Nanobody variants against a Haladaptatus DUF7344 domain-containing protein

The starting design is a 122-residue nanobody that sits against helices and neighbouring loop residues of a DUF7344 domain-containing protein from Haladaptatus. All structures and binding outcomes described here are computed, and none has been measured. Residues are numbered sequentially along each chain, not by an antibody scheme.

Target sequence: MELLEFLDTVGPDVLLSTPDAVYELLKNEQRRHLVLFLSEQETATPISLLATNVASRSQGIPVTDVTQSEQEWVRIRLEQEHLPRLADYGILSWTYGEDMVDPIPSVLPLDEE

Starting design: EVQLVESGGGVVQPGGSLRLSCAASGFTLSTADNFWYRQAAGIERELIASINTKGKTHYVDSVKGRFTISRDNSENTMYLQMNSLRAEDTGLYYCASTRNVSPGSGQPVTYWGQGTLVTVSS

In the binder's CDR2, Lys56 forms a salt bridge with target Glu72, while His58 hydrogen bonds to the same glutamate and lies against target Ser69, Trp73 and Ile76. Phe35 of CDR1 rests on target Gln80. In CDR3, Thr98 hydrogen bonds to that glutamine and joins Pro108 against target Tyr96. The binder's framework also takes part: Glu44 pairs with target Arg31 and Arg85, and Leu47 contacts target Trp73, Arg77 and Glu81, with a backbone hydrogen bond to the last. Each variant is made from, and compared with, the best design so far, called the baseline.

The first variant has proline in place of Phe35 and histidine in place of Thr98, and it is predicted to bind worse. Both original residues touch target Gln80, and without them the binder has no reliable placement. Proline may disturb the backbone, or histidine may fit poorly, but the two effects cannot be separated.

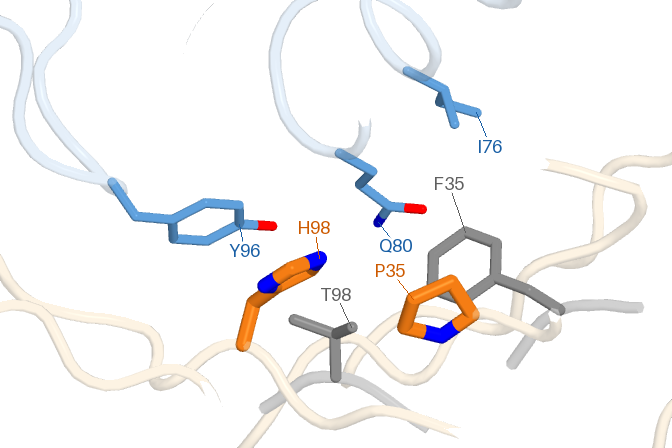
Proline in place of Phe35 and histidine in place of Thr98 near target Ile76, Gln80 and Tyr96, with old side chains gray, new ones orange and target residues blue. The close-ups each come from a single predicted structure, whose polar contacts are dashed; some don't hold up in repeat predictions, and the text doesn't count them.

Leucine in place of Tyr59, together with serine in place of Gly106, is predicted to be neutral. Either residue at binder position 59 only grazes target Trp73, and the serine adds just a marginal contact with target Thr95. Such peripheral contacts plausibly leave room for substitution. Neither edit is kept.

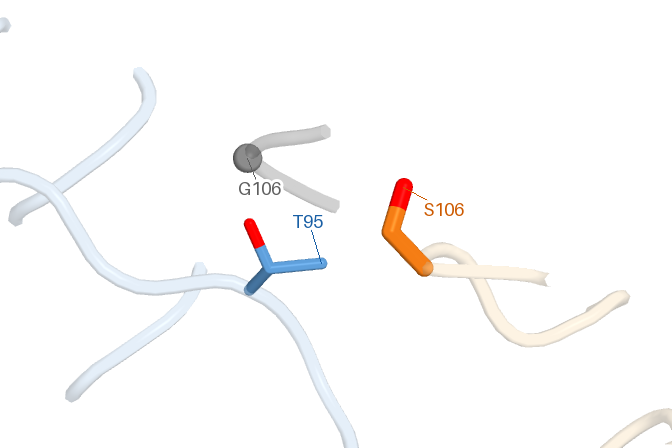
Serine in place of Gly106 near target Thr95, with the old binder laid onto the new pose.

With proline in place of Ser50, predicted affinity increases. The serine scarcely reaches target Trp73 and Ile76, whereas proline sits against both, and its compact nonpolar ring probably suits these hydrophobic side chains better than a hydroxyl does. Binder Val60 also gains contact with target Trp73, although binder His58 leaves target Ile76 and binder Thr98 loses its hydrogen bond to target Gln80. This variant becomes the baseline.

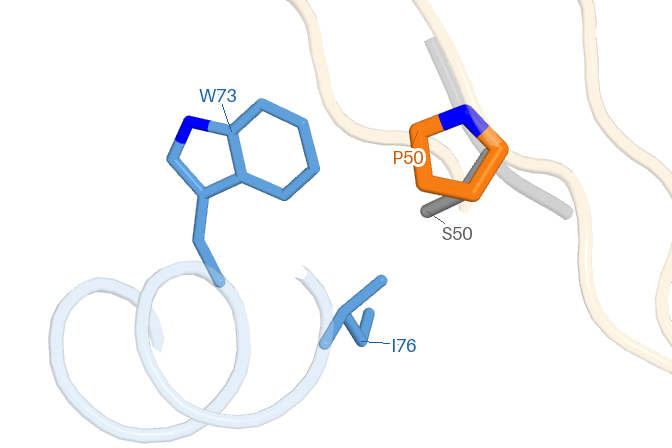
Proline in place of Ser50, beside target Trp73 and Ile76.

A variant with arginine in place of His58 and phenylalanine in place of Thr98 comes out far behind in the prediction. In the baseline these positions lie against target Trp73 and Tyr96, respectively, while the variant yields no dependable pose. Both replacements are larger, so crowding at either site is a possible cause.

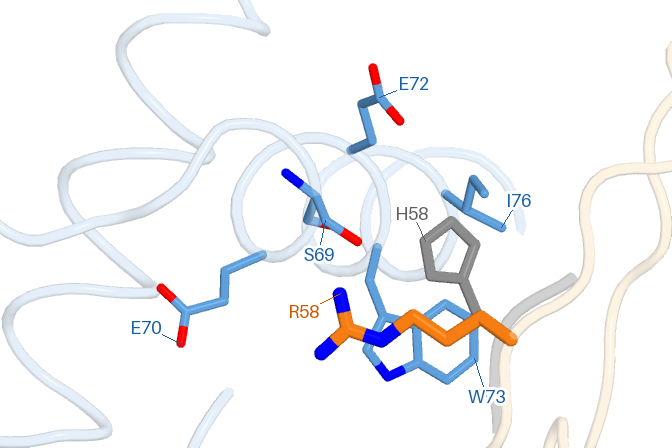
Arginine in place of His58, overlaid on the earlier pose with target Ser69, Glu70, Glu72, Trp73 and Ile76.

Tryptophan in place of Pro50, combined with arginine in place of Lys56, is predicted to be strongly deleterious. The tryptophan reaches target Glu72 as well as Trp73 and Ile76, but the binder shifts. Arginine fails to reproduce the lysine's salt bridge, and binder Leu47 no longer packs against target Glu81. The bulky indole may make its contacts at the cost of displacing others, though the arginine could also be responsible.

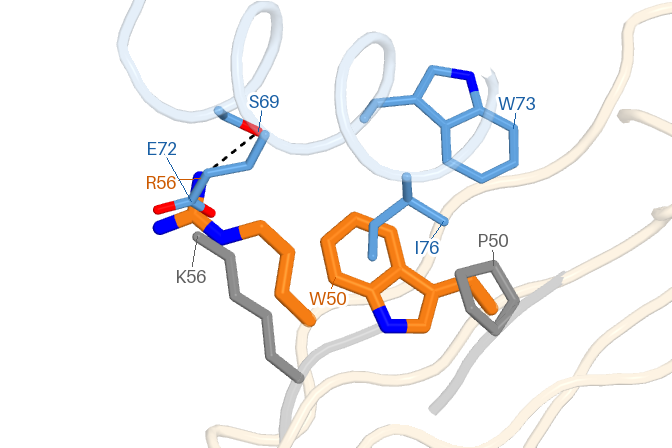
Tryptophan in place of Pro50 and arginine in place of Lys56, with target Ser69, Glu72, Trp73 and Ile76.

When arginine in place of Lys56 is paired with glutamate in place of His58, predicted affinity decreases sharply. The original residues engage target Glu72 and Trp73, but the new ones cannot be located with confidence. An acidic residue near target Glu72 could be repelled, and arginine may keep the lysine's charge without matching its geometry.

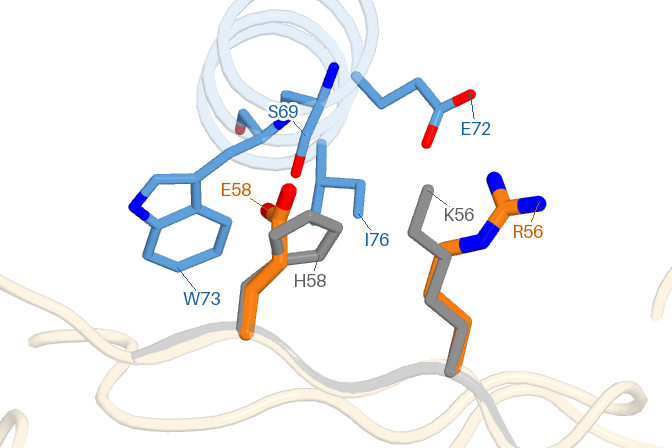
Arginine in place of Lys56 and glutamate in place of His58, overlaid on the earlier pose with target Ser69, Glu72, Trp73 and Ile76.

Isoleucine in place of Phe35, as a single edit, gives a variant predicted to bind much worse. The phenyl ring lies on target Gln80, and no convincing complex emerges with isoleucine. Hydrophobicity alone seems insufficient here, perhaps because a branched side chain fits poorly in a space suited to a flat ring.

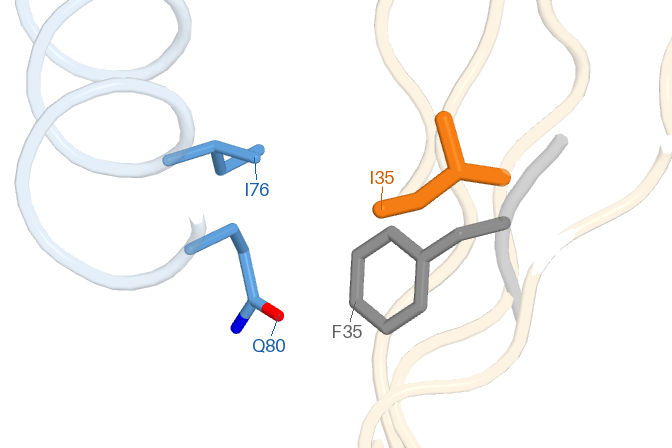
Isoleucine in place of Phe35, beside target Ile76 and Gln80.

Leucine in place of His58 is predicted to be highly deleterious. The histidine rests against target Trp73, whereas the leucine variant has no settled pose. Leucine is similar in size but lacks both the aromatic ring and the polar nitrogens, and either could matter between the target's tryptophan and its polar neighbours.

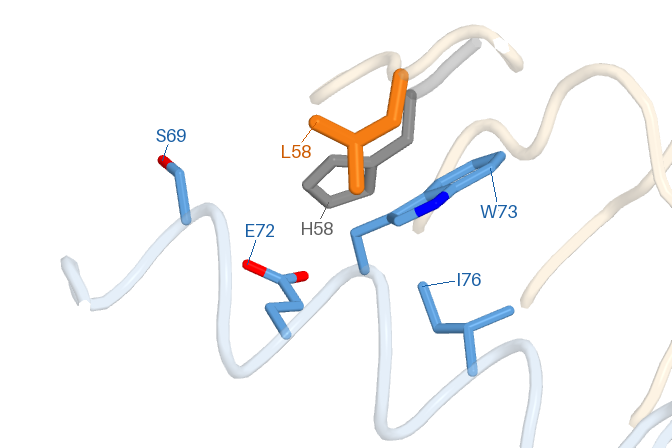
Leucine in place of His58, among target Ser69, Glu72, Trp73 and Ile76.

With threonine in place of His58 and phenylalanine in place of Tyr59, the design falls far behind in the prediction. Both baseline residues meet target Trp73, the tyrosine through a backbone hydrogen bond, and the variant's placement is uncertain. Phenylalanine retains the backbone groups needed for that bond, which makes removal of the histidine the likelier cause.

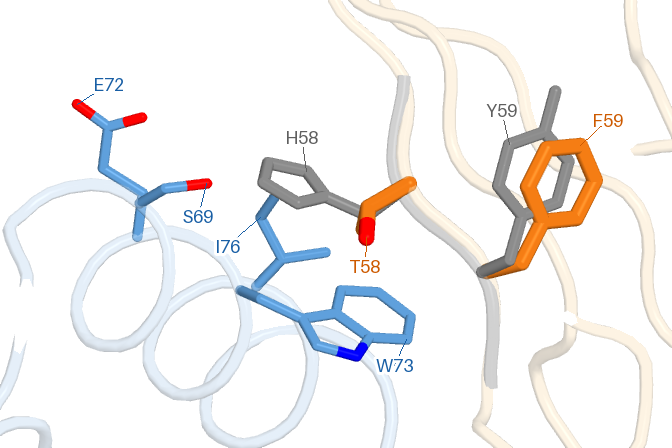
Threonine in place of His58 and phenylalanine in place of Tyr59, overlaid on the earlier pose with target Ser69, Glu72, Trp73 and Ile76.

Asparagine in place of Gly106 leaves predicted affinity essentially unchanged. The glycine only brushes target Tyr96, and the asparagine makes no consistent contact, so little appears to be gained or lost. The edit is not carried forward.

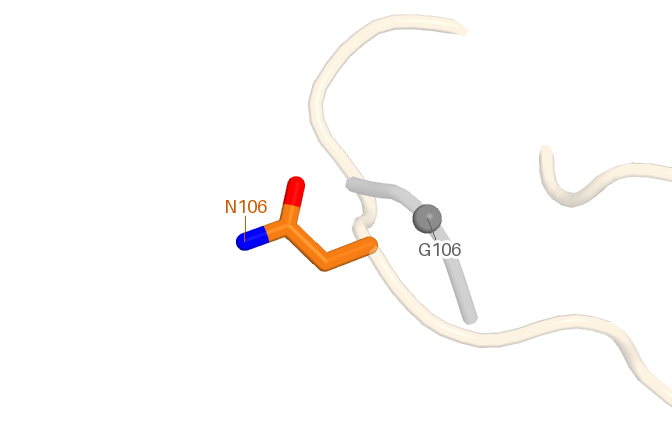
Asparagine in place of Gly106, with no target residue close enough to be drawn.

The combination of glutamate in place of His58 and leucine in place of Tyr59 is predicted to bind far worse. Where the baseline meets target Trp73 through both positions, this variant gives no trustworthy arrangement. The same leucine is tolerated in the starting design, so suspicion falls on the glutamate, which removes a ring and brings negative charge near target Glu72.

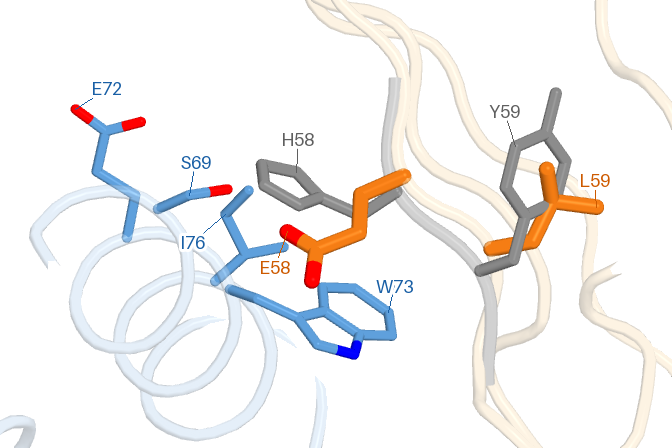
Glutamate in place of His58 and leucine in place of Tyr59, overlaid on the earlier pose with target Ser69, Glu72, Trp73 and Ile76.

Threonine in place of Phe35 and asparagine in place of His58 together cause a large decrease in predicted affinity. The rings that meet target Gln80 and Trp73 both give way to small polar groups, and the binding mode becomes unclear. Lost aromatic surface is a reasonable explanation, although each edit's share is unknown.

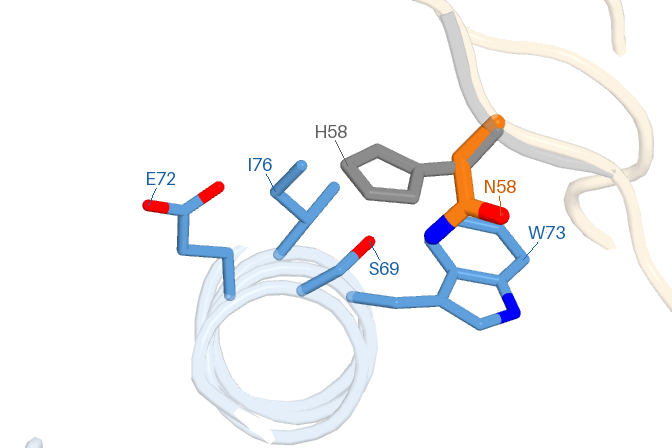
Asparagine in place of His58, overlaid on the earlier pose with target Ser69, Glu72, Trp73 and Ile76.

Lysine in place of Pro108 is predicted to be beneficial. It preserves the contact with target Tyr96, while target Gln80 gains a hydrogen bond from binder Tyr37 and packing from binder Leu47. Lysine has a long aliphatic stem that can lie along a ring and, unlike proline, a free backbone NH. A less constrained CDR3 may also let the framework settle more closely. This variant, which retains Pro50, is the new baseline.

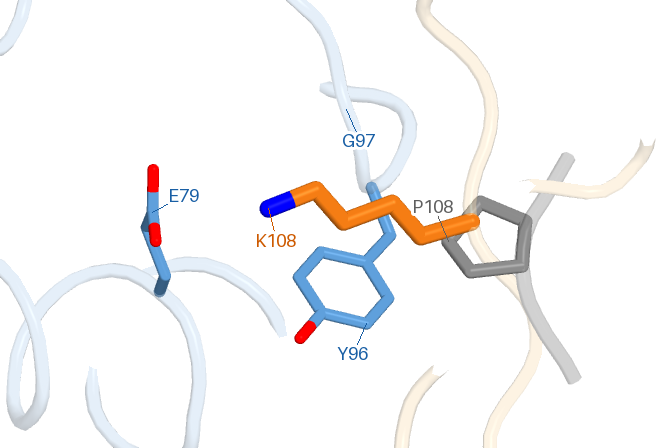
Lysine in place of Pro108, near target Glu79, Tyr96 and Gly97.

A variant carrying lysine in place of His58 and alanine in place of Gln107 is predicted to bind much worse. It cannot be placed reliably on the target. The glutamine only skims target Tyr96, whereas the histidine lies against target Trp73, so the edit at binder position 58 probably matters more.

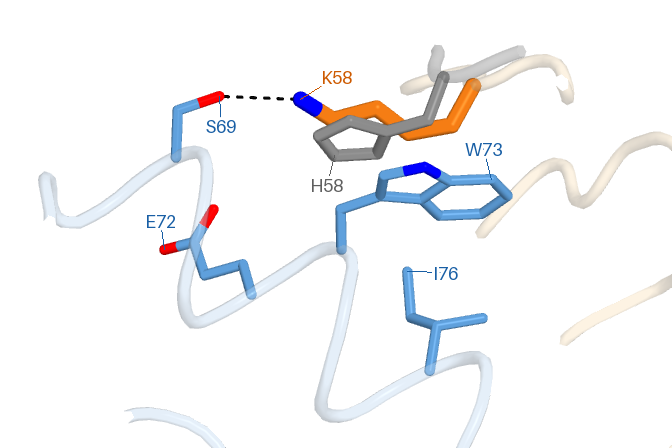
Lysine in place of His58, with target Ser69, Glu72, Trp73 and Ile76.

Alanine in place of Phe35 comes out behind in the prediction. Its methyl group makes no steady contact with the target, and binder Leu47 also loses touch with target Gln80. A new backbone hydrogen bond between binder Arg45 and target Arg85 apparently does not make up for the missing ring on that glutamine. The penalty is smaller than with isoleucine, although the baselines differ.

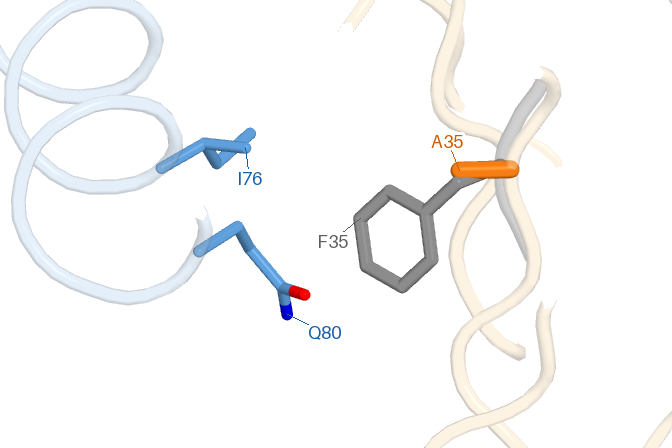
Alanine in place of Phe35, near target Ile76 and Gln80.

With lysine in place of Gly106 and tyrosine in place of Gln107, the design comes out ahead in the prediction. The glutamine's faint contact with target Tyr96 gives way to a tyrosine lying against target Thr95 and Glu98. The lysine, like the glycine before it, stays at the margin, just touching target Tyr96 and Gly97. Broader coverage of this loop by the aromatic ring may explain the gain, but a positive charge near an acidic residue could also help. Both edits enter the baseline.

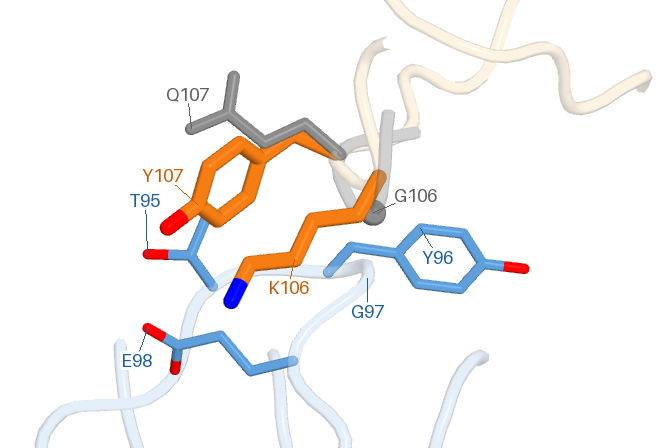
Lysine in place of Gly106 and tyrosine in place of Gln107, with target Thr95, Tyr96, Gly97 and Glu98.

On putting isoleucine in place of His58, predicted affinity decreases steeply. Isoleucine keeps the contact with target Trp73 and also meets target Glu72, so the contacts alone do not explain the loss. As with leucine, the result suggests that nonpolar bulk cannot substitute for the shape or polarity of histidine.

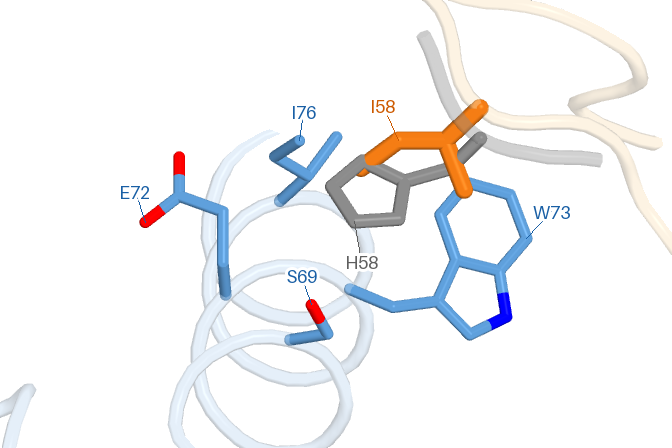
Isoleucine in place of His58, among target Ser69, Glu72, Trp73 and Ile76.

Tyrosine in place of Lys56, alongside isoleucine in place of Thr98, is predicted to be severely deleterious. No well-defined pose results. Tyrosine cannot form the salt bridge to target Glu72, and isoleucine removes a hydroxyl and adds bulk beside target Tyr96. Either change could account for the loss.

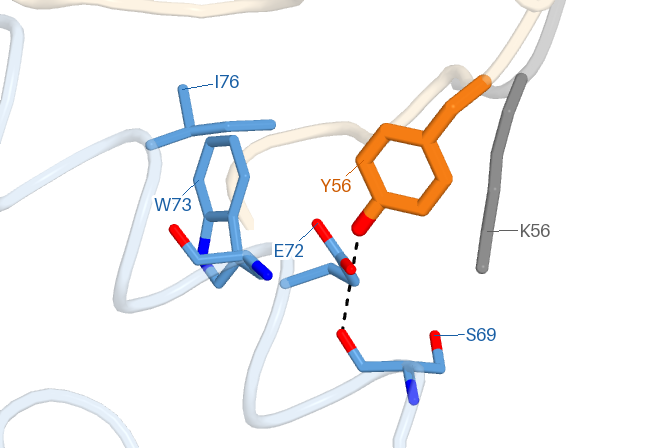
Tyrosine in place of Lys56, with target Ser69, Glu72, Trp73 and Ile76.

The variant with alanine in place of Pro50 and serine in place of Thr110 is predicted to bind far worse. Alanine still meets target Ile76 but no longer Trp73, while serine keeps the threonine's slight contacts with target Gln80 and Tyr96. Binder Tyr107 loses target Glu98. New contacts from binder Phe35 to target Ile76 and binder Leu47 to target Arg77, and a hydrogen bond from binder Thr98 to target Tyr96, evidently do not compensate. Reduced coverage of the target tryptophan is a likely cause, though neither edit is tested alone.

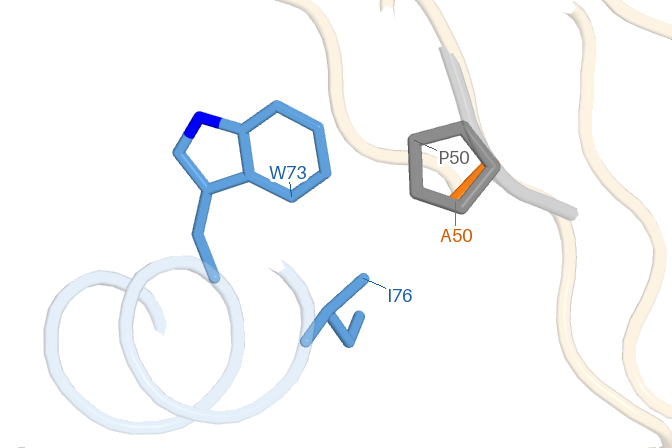
Alanine in place of Pro50, beside target Trp73 and Ile76.

The best design overall has proline in place of Ser50, lysine in place of Gly106, tyrosine in place of Gln107 and lysine in place of Pro108. It is predicted to bind far better than the starting design, and its interface is modelled with confidence.

Final design: EVQLVESGGGVVQPGGSLRLSCAASGFTLSTADNFWYRQAAGIERELIAPINTKGKTHYVDSVKGRFTISRDNSENTMYLQMNSLRAEDTGLYYCASTRNVSPGSKYKVTYWGQGTLVTVSS

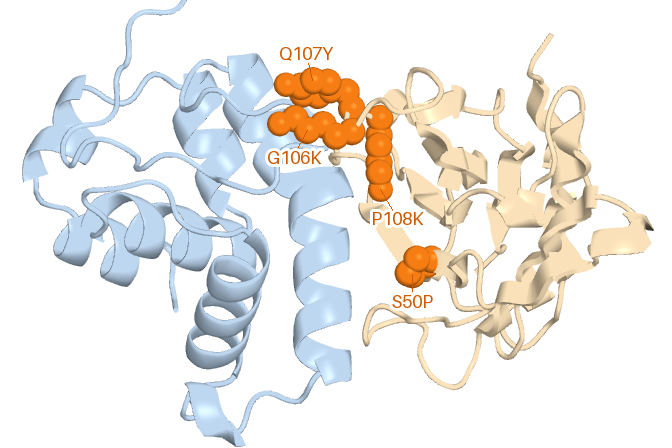
The whole final complex, with the target pale blue, the binder pale orange and side chains that differ from the start shown as orange spheres.

Against this target, the predictions favor a binder that closely surrounds target Trp73. Compact, nonpolar proline at binder position 50 covers both that ring and target Ile76, and binder Leu47, His58, Val60 and the backbone of Tyr59 also meet the tryptophan. Histidine is strongly preferred at binder position 58: leucine and isoleucine each carry a large predicted penalty, as does every paired edit that puts a charged or small polar residue there. At target Gln80, the favored arrangement is the flat ring of binder Phe35, supported by binder Leu47 and a hydrogen bond from binder Tyr37.

Around this core, the best design keeps complementary charges, with binder Lys56 facing target Glu72 and binder Glu44 facing target Arg31 and Arg85, although the lysine is never edited alone and the glutamate is never edited. Along the target loop, the predictions favor binder Thr98 and Lys108 against target Tyr96, the lysine making a backbone-to-backbone hydrogen bond, and aromatic binder Tyr107, introduced together with Lys106, against target Thr95 and Glu98. Binder position 106 accepts varied side chains. The predictions argue against replacing the binder's His58 or Phe35 and, on the evidence of paired edits, against giving up its Lys56 or Thr98 or making position 50 much bulkier or smaller.